The target is the ribosome-associated translation inhibitor RaiA from an unclassified Planctomycetota bacterium.

Target sequence: MKLQVAILHHQHFPEHVREHIEAKLQHLARYFGRTESLQARLERQRDTYRIELVANLPRGVVLVVEGRAQTMDAALDESLRRMTRVLARHKDRLAHGGRRKTG

Starting binder: EIELVPPDDGDEVGQPFTPAQADEAVRQLERAGFTPAPPPADGARDRMPQYRPRRVRAFRNPARPNLTVEVADVEADDGTPQRLIFLRRRAAPQ

This is the structural model for those sequences.
């Protein structure tokens, strides 16, 4: 599984911020073992931190969520919460079917 | 015949299709009122670090202003032509 942290718009953040985010992504990745990659995209917009998470799953499925808050940790927690939810929802969809029900 | 799964507000979902399936999906979108639009600056190309897309097309519908669709022309690991279709739903601004 590949983990990436990208800082957008050539902004600068201390190295410990990247390490903290990577550790959180590693924890999430262990819970969802079928995930092929997780990327965090980090930026600051005025007084707000934005963290976008991108999960690449088997067969080309991509899930994207974001969290926004006035602190880094709060934005990260929100984005992790949303990604956990969409990953779990996708996992449930696979477990209950895998057949297409659309026409 | 293939249904595109819409994301929740503020989320984005990318789904894989063959070129033929993607052509049919685009025709369905066009019948629903989506038309070609300039790709956004922070669009699907930035969300595919594992792929090198040759072309990305964007589609929008004035009746659905929070929804953007992007179709990326990519190749699978074995070189097979593939399409990724991204649906992005922007949360309502407040």
């Amino acid at each position: 599984m590949k983990l990436q942290v990208a800082i957008l718009h050539h902004q600068h953040f201390p190295e410990h911020v990247r390490e903290h985010i990577e550790a959180k992504l590693q924890h999430l990745a262990r819970y969802f073992g079928r995930t092929e990659s997780l990327q965090a995209r980090l930026e600051r917009q005025r007084d707000t931190y934005r963290i976008e998470l991108v999960a690449n799953l088997p067969r080309g499925v991509v899930l994207v969520v974001e969290g926004r808050a006035q602190t880094m940790d709060a934005a990260l927690d929100e984005s992790l919460r949303r990604m956990t939810r969409v990953l779990a929802r996708h996992k449930d969809r696979l477990a209950h079917g895998g057949r297409r029900k659309t026409g | 015949e293939i249904e595109l799964v819409p994301p929740d507000d503020g989320d984005e979902v990318g789904q894989p299709f063959t070129p033929a399936q993607a052509d049919e999906a685009v025709r369905q979108l066009e019948r629903a009122g989506f038309t070609p639009a300039p790709p956004p600056a922070d669009g699907a190309r930035d969300r595919m670090p594992q792929y090198r897309p040759r072309r990305v097309r964007a589609f929008r519908n004035p009746a659905r202003p929070n929804l953007t669709v992007e179709v990326a022309d990519v190749e699978a690991d074995d070189g097979t032509p593939q399409r990724l279709i991204f649906l992005r739903r922007r949360a309502a601004p407040q």

Every structure here is computed, and the effect of each change is inferred from those predictions rather than measured.

Problem: What does D11→Y do in the binder's first strand?

Solution: The modelled interface deteriorates sharply. D11 forms a salt bridge with the target's R82, which a neutral tyrosine cannot keep. The mutant has no reliable pose, suggesting that this charge pair helps position the binder.

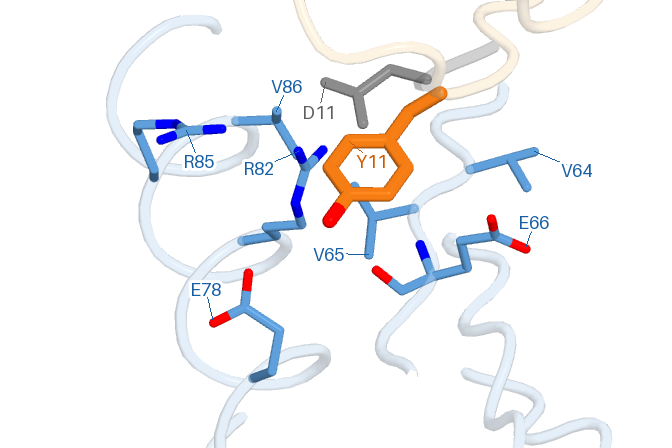
D11→Y laid onto the earlier pose near target V64, E66 and R82, with the old side chain gray, the new one orange and target residues blue. Here and below, any dashes link polar atoms that lie close in one sampled model; a bond that most other predictions lack is treated as absent in the text.

Problem: How does F17→Y, farther along that strand, fare?

Solution: Predicted binding is reduced. F17 has no consistent contact with the target, yet adding a hydroxyl leaves the placement of the binder uncertain. The contacts do not explain why.

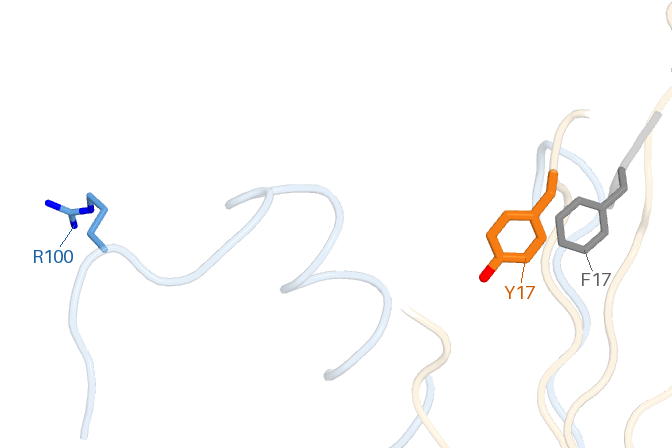
F17→Y beside target R100.

Problem: What about R88→Y in the binder's fourth strand?

Solution: This mutant is expected to be a much weaker binder, and no trustworthy pose emerges. R88 makes no regular target contact, so any role it has is probably indirect.

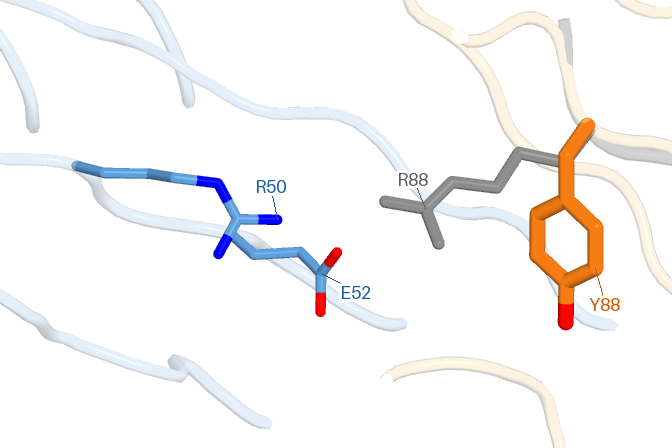
R88→Y laid onto the earlier pose, near target R50 and E52.

Problem: What follows from V13→I in the first strand?

Solution: The modelled interface improves. Both side chains rest against the target's L63. Isoleucine keeps the branched shape that suits a strand, and its extra carbon may fill the space better. Elsewhere, binder D42 gains a salt bridge with target R41, though it also nears the like-charged E52, and binder R47 moves away from target R50. This mutant becomes the working design.

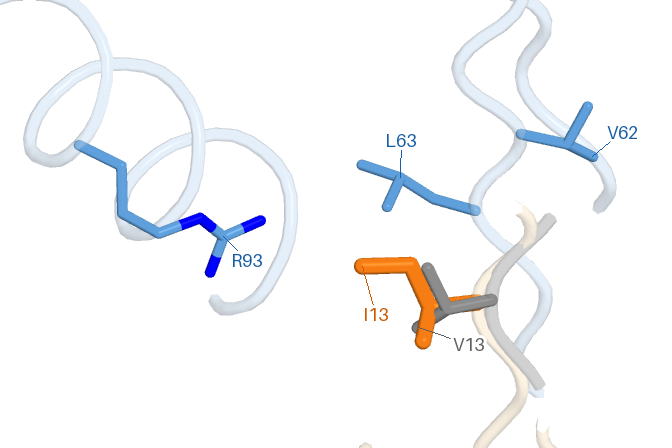
V13→I with target V62, L63 and R93.

Problem: How does the neighbouring change G14→H turn out?

Solution: Predicted binding drops steeply, and the pose becomes uncertain. G14 hydrogen-bonds backbone to backbone with the target's V62, part of a pairing between binder and target strands. A side chain here may keep the two backbones apart.

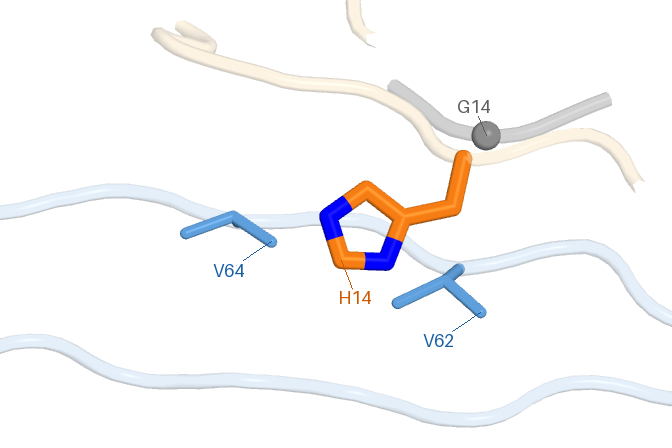
G14→H next to target V62 and V64.

Problem: What happens with G10→W in the same strand?

Solution: The mutant is far inferior by the score. G10 only grazes the target's E66 and R82, and with tryptophan the binder finds no dependable placement. The large ring may not fit, or the chain may need glycine's flexibility.

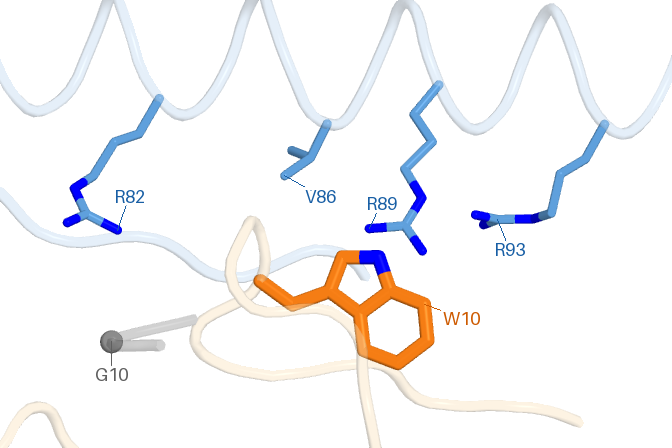
G10→W laid onto the earlier pose, near target R82, V86, R89 and R93.

Problem: What is the effect of D46→E in the binder's second helix?

Solution: The mutant is predicted to bind more weakly. D46 brushes the target's Q39 and R41, while the longer glutamate makes no lasting contact. Binder Y51 gains a hydrogen bond to target N56, but binder R47 loses its salt bridge to E52 and binder P16 leaves R59. Keeping the charge is evidently not enough.

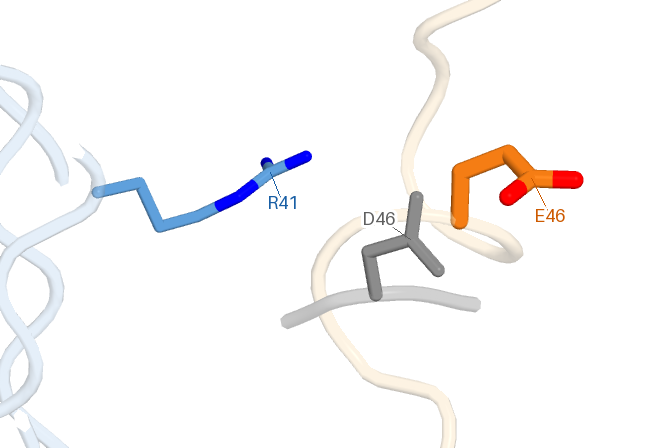
D46→E near target R41.

Problem: How does P6→E, in the binder's opening loop, compare?

Solution: Predicted binding is improved. Neither residue touches the target consistently, and the only contact to change is binder R47 losing its packing on target V54. The contacts leave the gain unexplained, although a negative charge may suit the target's many arginines. E6 joins I13 in the working design.

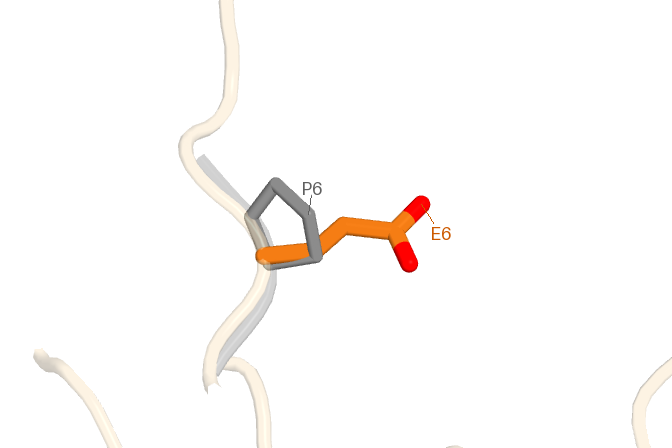
P6→E, with no target residue close enough to draw.

Problem: With E6 in place, what does G10→W do?

Solution: The modelled interface deteriorates badly. Glycine skims the target's R82, whereas tryptophan lightly touches V64, V65, R82 and V86 in a shifted pose. Binder D9 gains a salt bridge to R85, and binder D11 gains a backbone hydrogen bond to V64 and packing on V65. The ring seems to displace the binder, and the new contacts do not compensate.

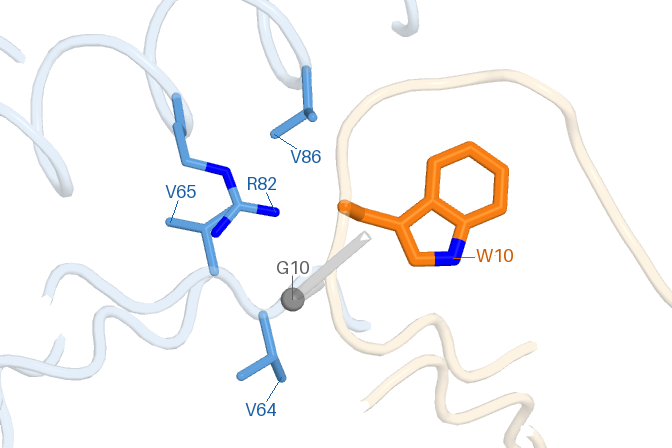
G10→W with the old binder laid onto the new pose, near target V64, V65, R82 and V86.

Problem: And how does D46→E fare alongside E6?

Solution: The mutant is inferior by the score. Either residue makes only glancing contact with the target's R41. Binder Y51 again bonds to N56 and binder D11 packs on V65, but binder D42 loses its salt bridge to R41, binder P16 leaves R59, and binder R88 approaches the like-charged target R50. The longer side chain may disturb its surroundings.

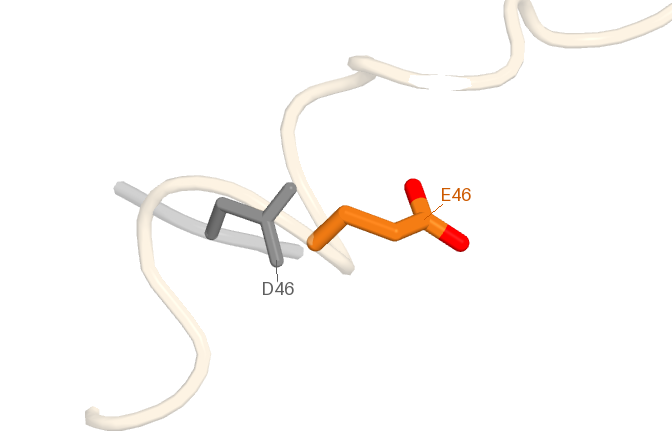
D46→E with the old binder laid onto the new pose and no target residue close enough to draw.

Problem: What comes of G14→D in the first strand?

Solution: A much weaker binder is expected. No reliable pose remains to show the backbone bond that G14 makes to the target's V62. Histidine and aspartate differ in size and charge yet fare alike, suggesting that this spot has little room for a side chain.

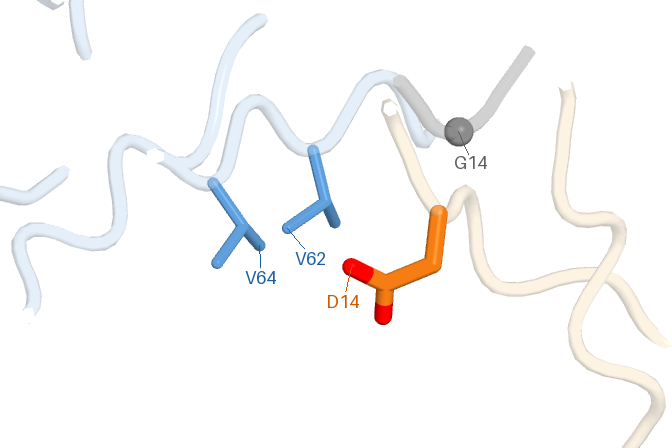
G14→D next to target V62 and V64.

Problem: What does the reversal I13→V do?

Solution: Predicted binding is reduced. Valine still lies against the target's L63, but binder D42 loses both its salt bridge to R41 and its closeness to E52. This mirrors the earlier result and supports keeping isoleucine.

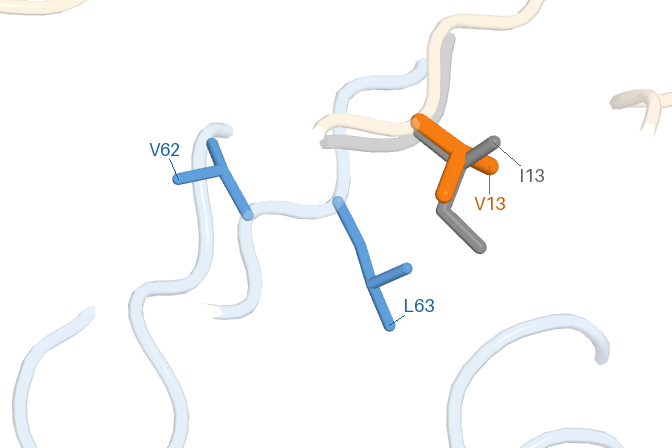
I13→V with target V62 and L63.

Problem: How does F86→L in the binder's fourth strand behave?

Solution: The mutant is predicted to bind far more weakly. F86 sits against the target's V62, a contact that leucine fails to hold. Binder M48 and Y51 move onto V62, and Y51 bonds to N56, while the salt bridge from binder D42 to R41 disappears. The neighbours apparently cannot stand in for the flat ring.

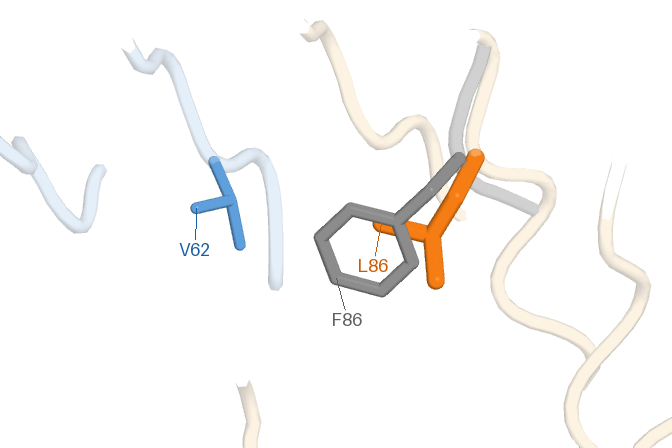
F86→L beside target V62.

Problem: What is the result of P49→K in the second helix?

Solution: The modelled interface improves greatly. P49 only just reaches the target's N56, and lysine has no stable target contact at all. However, binder R47 now packs on target R41 and E52, and binder Q50 hydrogen-bonds to Q39, while binder D42 gives up its bridge to R41. Proline restricts the backbone and cannot donate a helical hydrogen bond, so replacing it may let the helix settle against the target. K49 enters the working design.

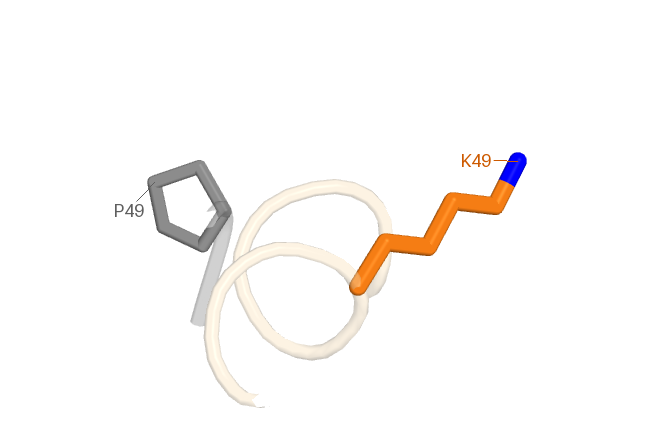
P49→K with the old binder laid onto the new pose and no target residue close enough to draw.

Problem: What does V5→M do in the opening loop?

Solution: Predicted binding falls substantially. V5 packs on the target's R93, whereas methionine reaches V61 and H90 instead. Binder P16 loses its packing on R59 and V61, so the longer side chain may be crowding it out.

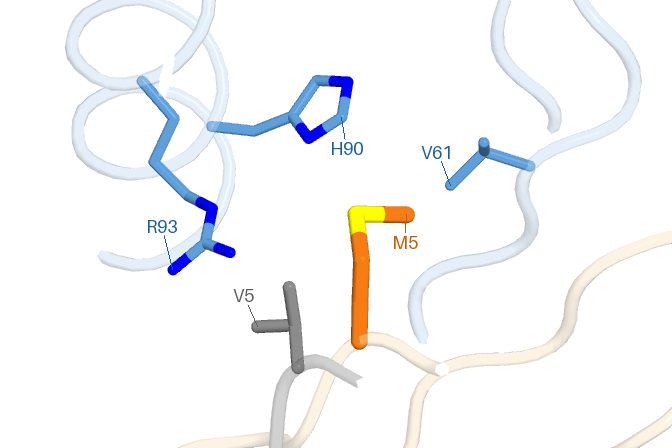
V5→M with target V61, H90 and R93.

Problem: How does F86→Y compare in the fourth strand?

Solution: It is far inferior by the score. Phenylalanine covers the target's V62, but with tyrosine the pose is uncertain. A hydroxyl may be hard to accommodate in this nonpolar patch. Together with the leucine result, this suggests a need for a ring without a polar tip.

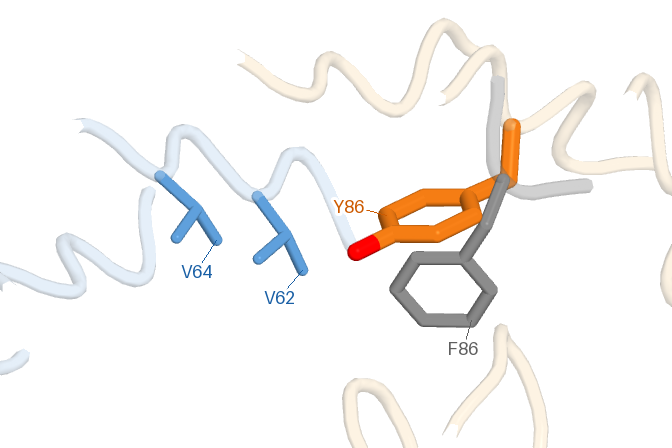
F86→Y near target V62 and V64.

Problem: What does D11→Y do in the present working design?

Solution: The mutant is expected to be a far weaker binder. Once more, giving up the salt bridge to the target's R82 leaves no dependable pose. Lost charge and added bulk could both contribute.

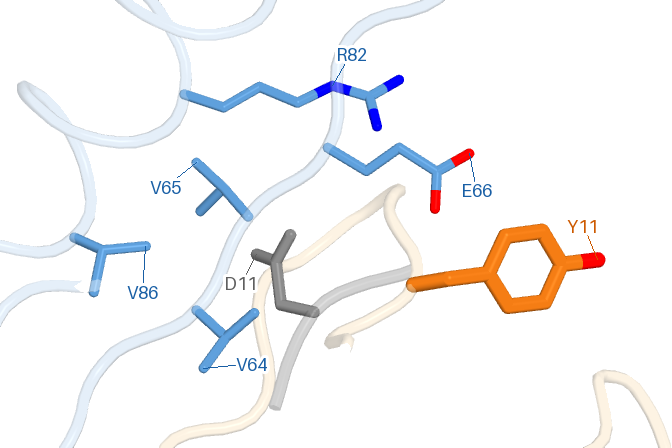
D11→Y near target V64, V65, E66, R82 and V86.

Problem: What happens with R47→A in the second helix?

Solution: The modelled interface deteriorates markedly. R47 lies across the target's R41, E52, V54 and V64 and forms a salt bridge with E52. Alanine keeps only the V64 contact. Binder P16 also leaves R59, while binder D8 gains packing on R85. Arginine's reach and charge appear to outweigh any repulsion from R41.

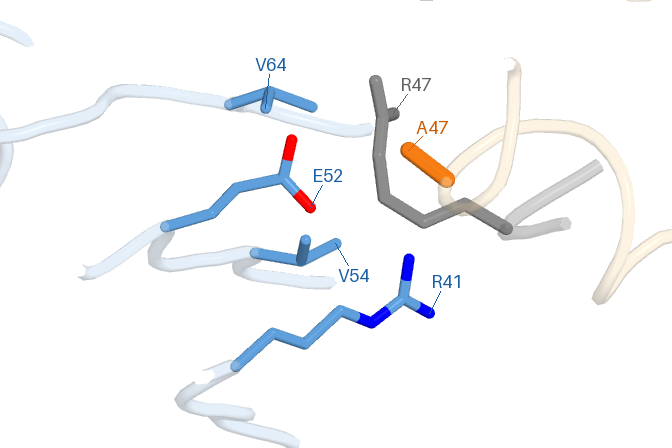
R47→A with target R41, E52, V54 and V64.

Problem: How does P16→V in the first strand turn out?

Solution: Predicted binding is greatly reduced. P16 nestles against the target's R59, G60 and V61. Valine, which has the backbone NH that proline lacks, gains a backbone hydrogen bond to G60 but packs on that residue alone. Binder V5 also loses R93, and binder R47 loses R41. The ring's broader fit seems to matter more than the extra bond.

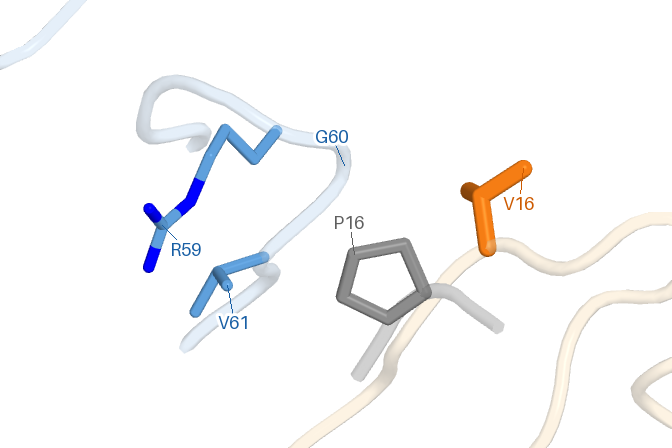
P16→V with target R59, G60 and V61.

The best design overall carries P6→E, V13→I and P49→K. It is far superior to the start by the score, and its interface is predicted with confidence.

Final binder: EIELVEPDDGDEIGQPFTPAQADEAVRQLERAGFTPAPPPADGARDRMKQYRPRRVRAFRNPARPNLTVEVADVEADDGTPQRLIFLRRRAAPQ

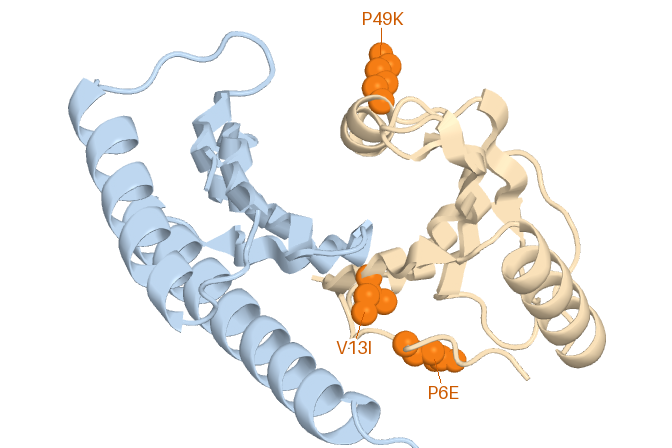
The final complex, with the target pale blue, the binder pale orange and the side chains that differ from the start as orange spheres.

The predictions favor a binder that pairs a strand with the target's V62 and V64, here through the backbones of E12 and G14. That strand does best with glycine at 10 and 14, isoleucine at 13 against target L63, and proline at 16 against target R59 to V61. Acidic binder residues meet the target's arginines, D11 pairing with R82 and D8 with R89, while the compact V5 rests on R93.

Beside the strand, the predictions favor phenylalanine at binder position 86 over target V62, and arginine at 47 reaching target E52. In that helix, lysine is preferred to proline at 49, with binder Q50 and Y51 hydrogen-bonding to target N56 and Q50 also to Q39. Glutamate is preferred to proline at binder position 6, though it makes no steady contact.

The changes to avoid are bulk at the two glycines, longer side chains at 5 and 46, leucine at 86, valine at 16, alanine at 47, and tyrosine at 11, 17, 86 or 88. New contacts alone are a poor guide, since several mutants gain them and are still predicted to bind more weakly.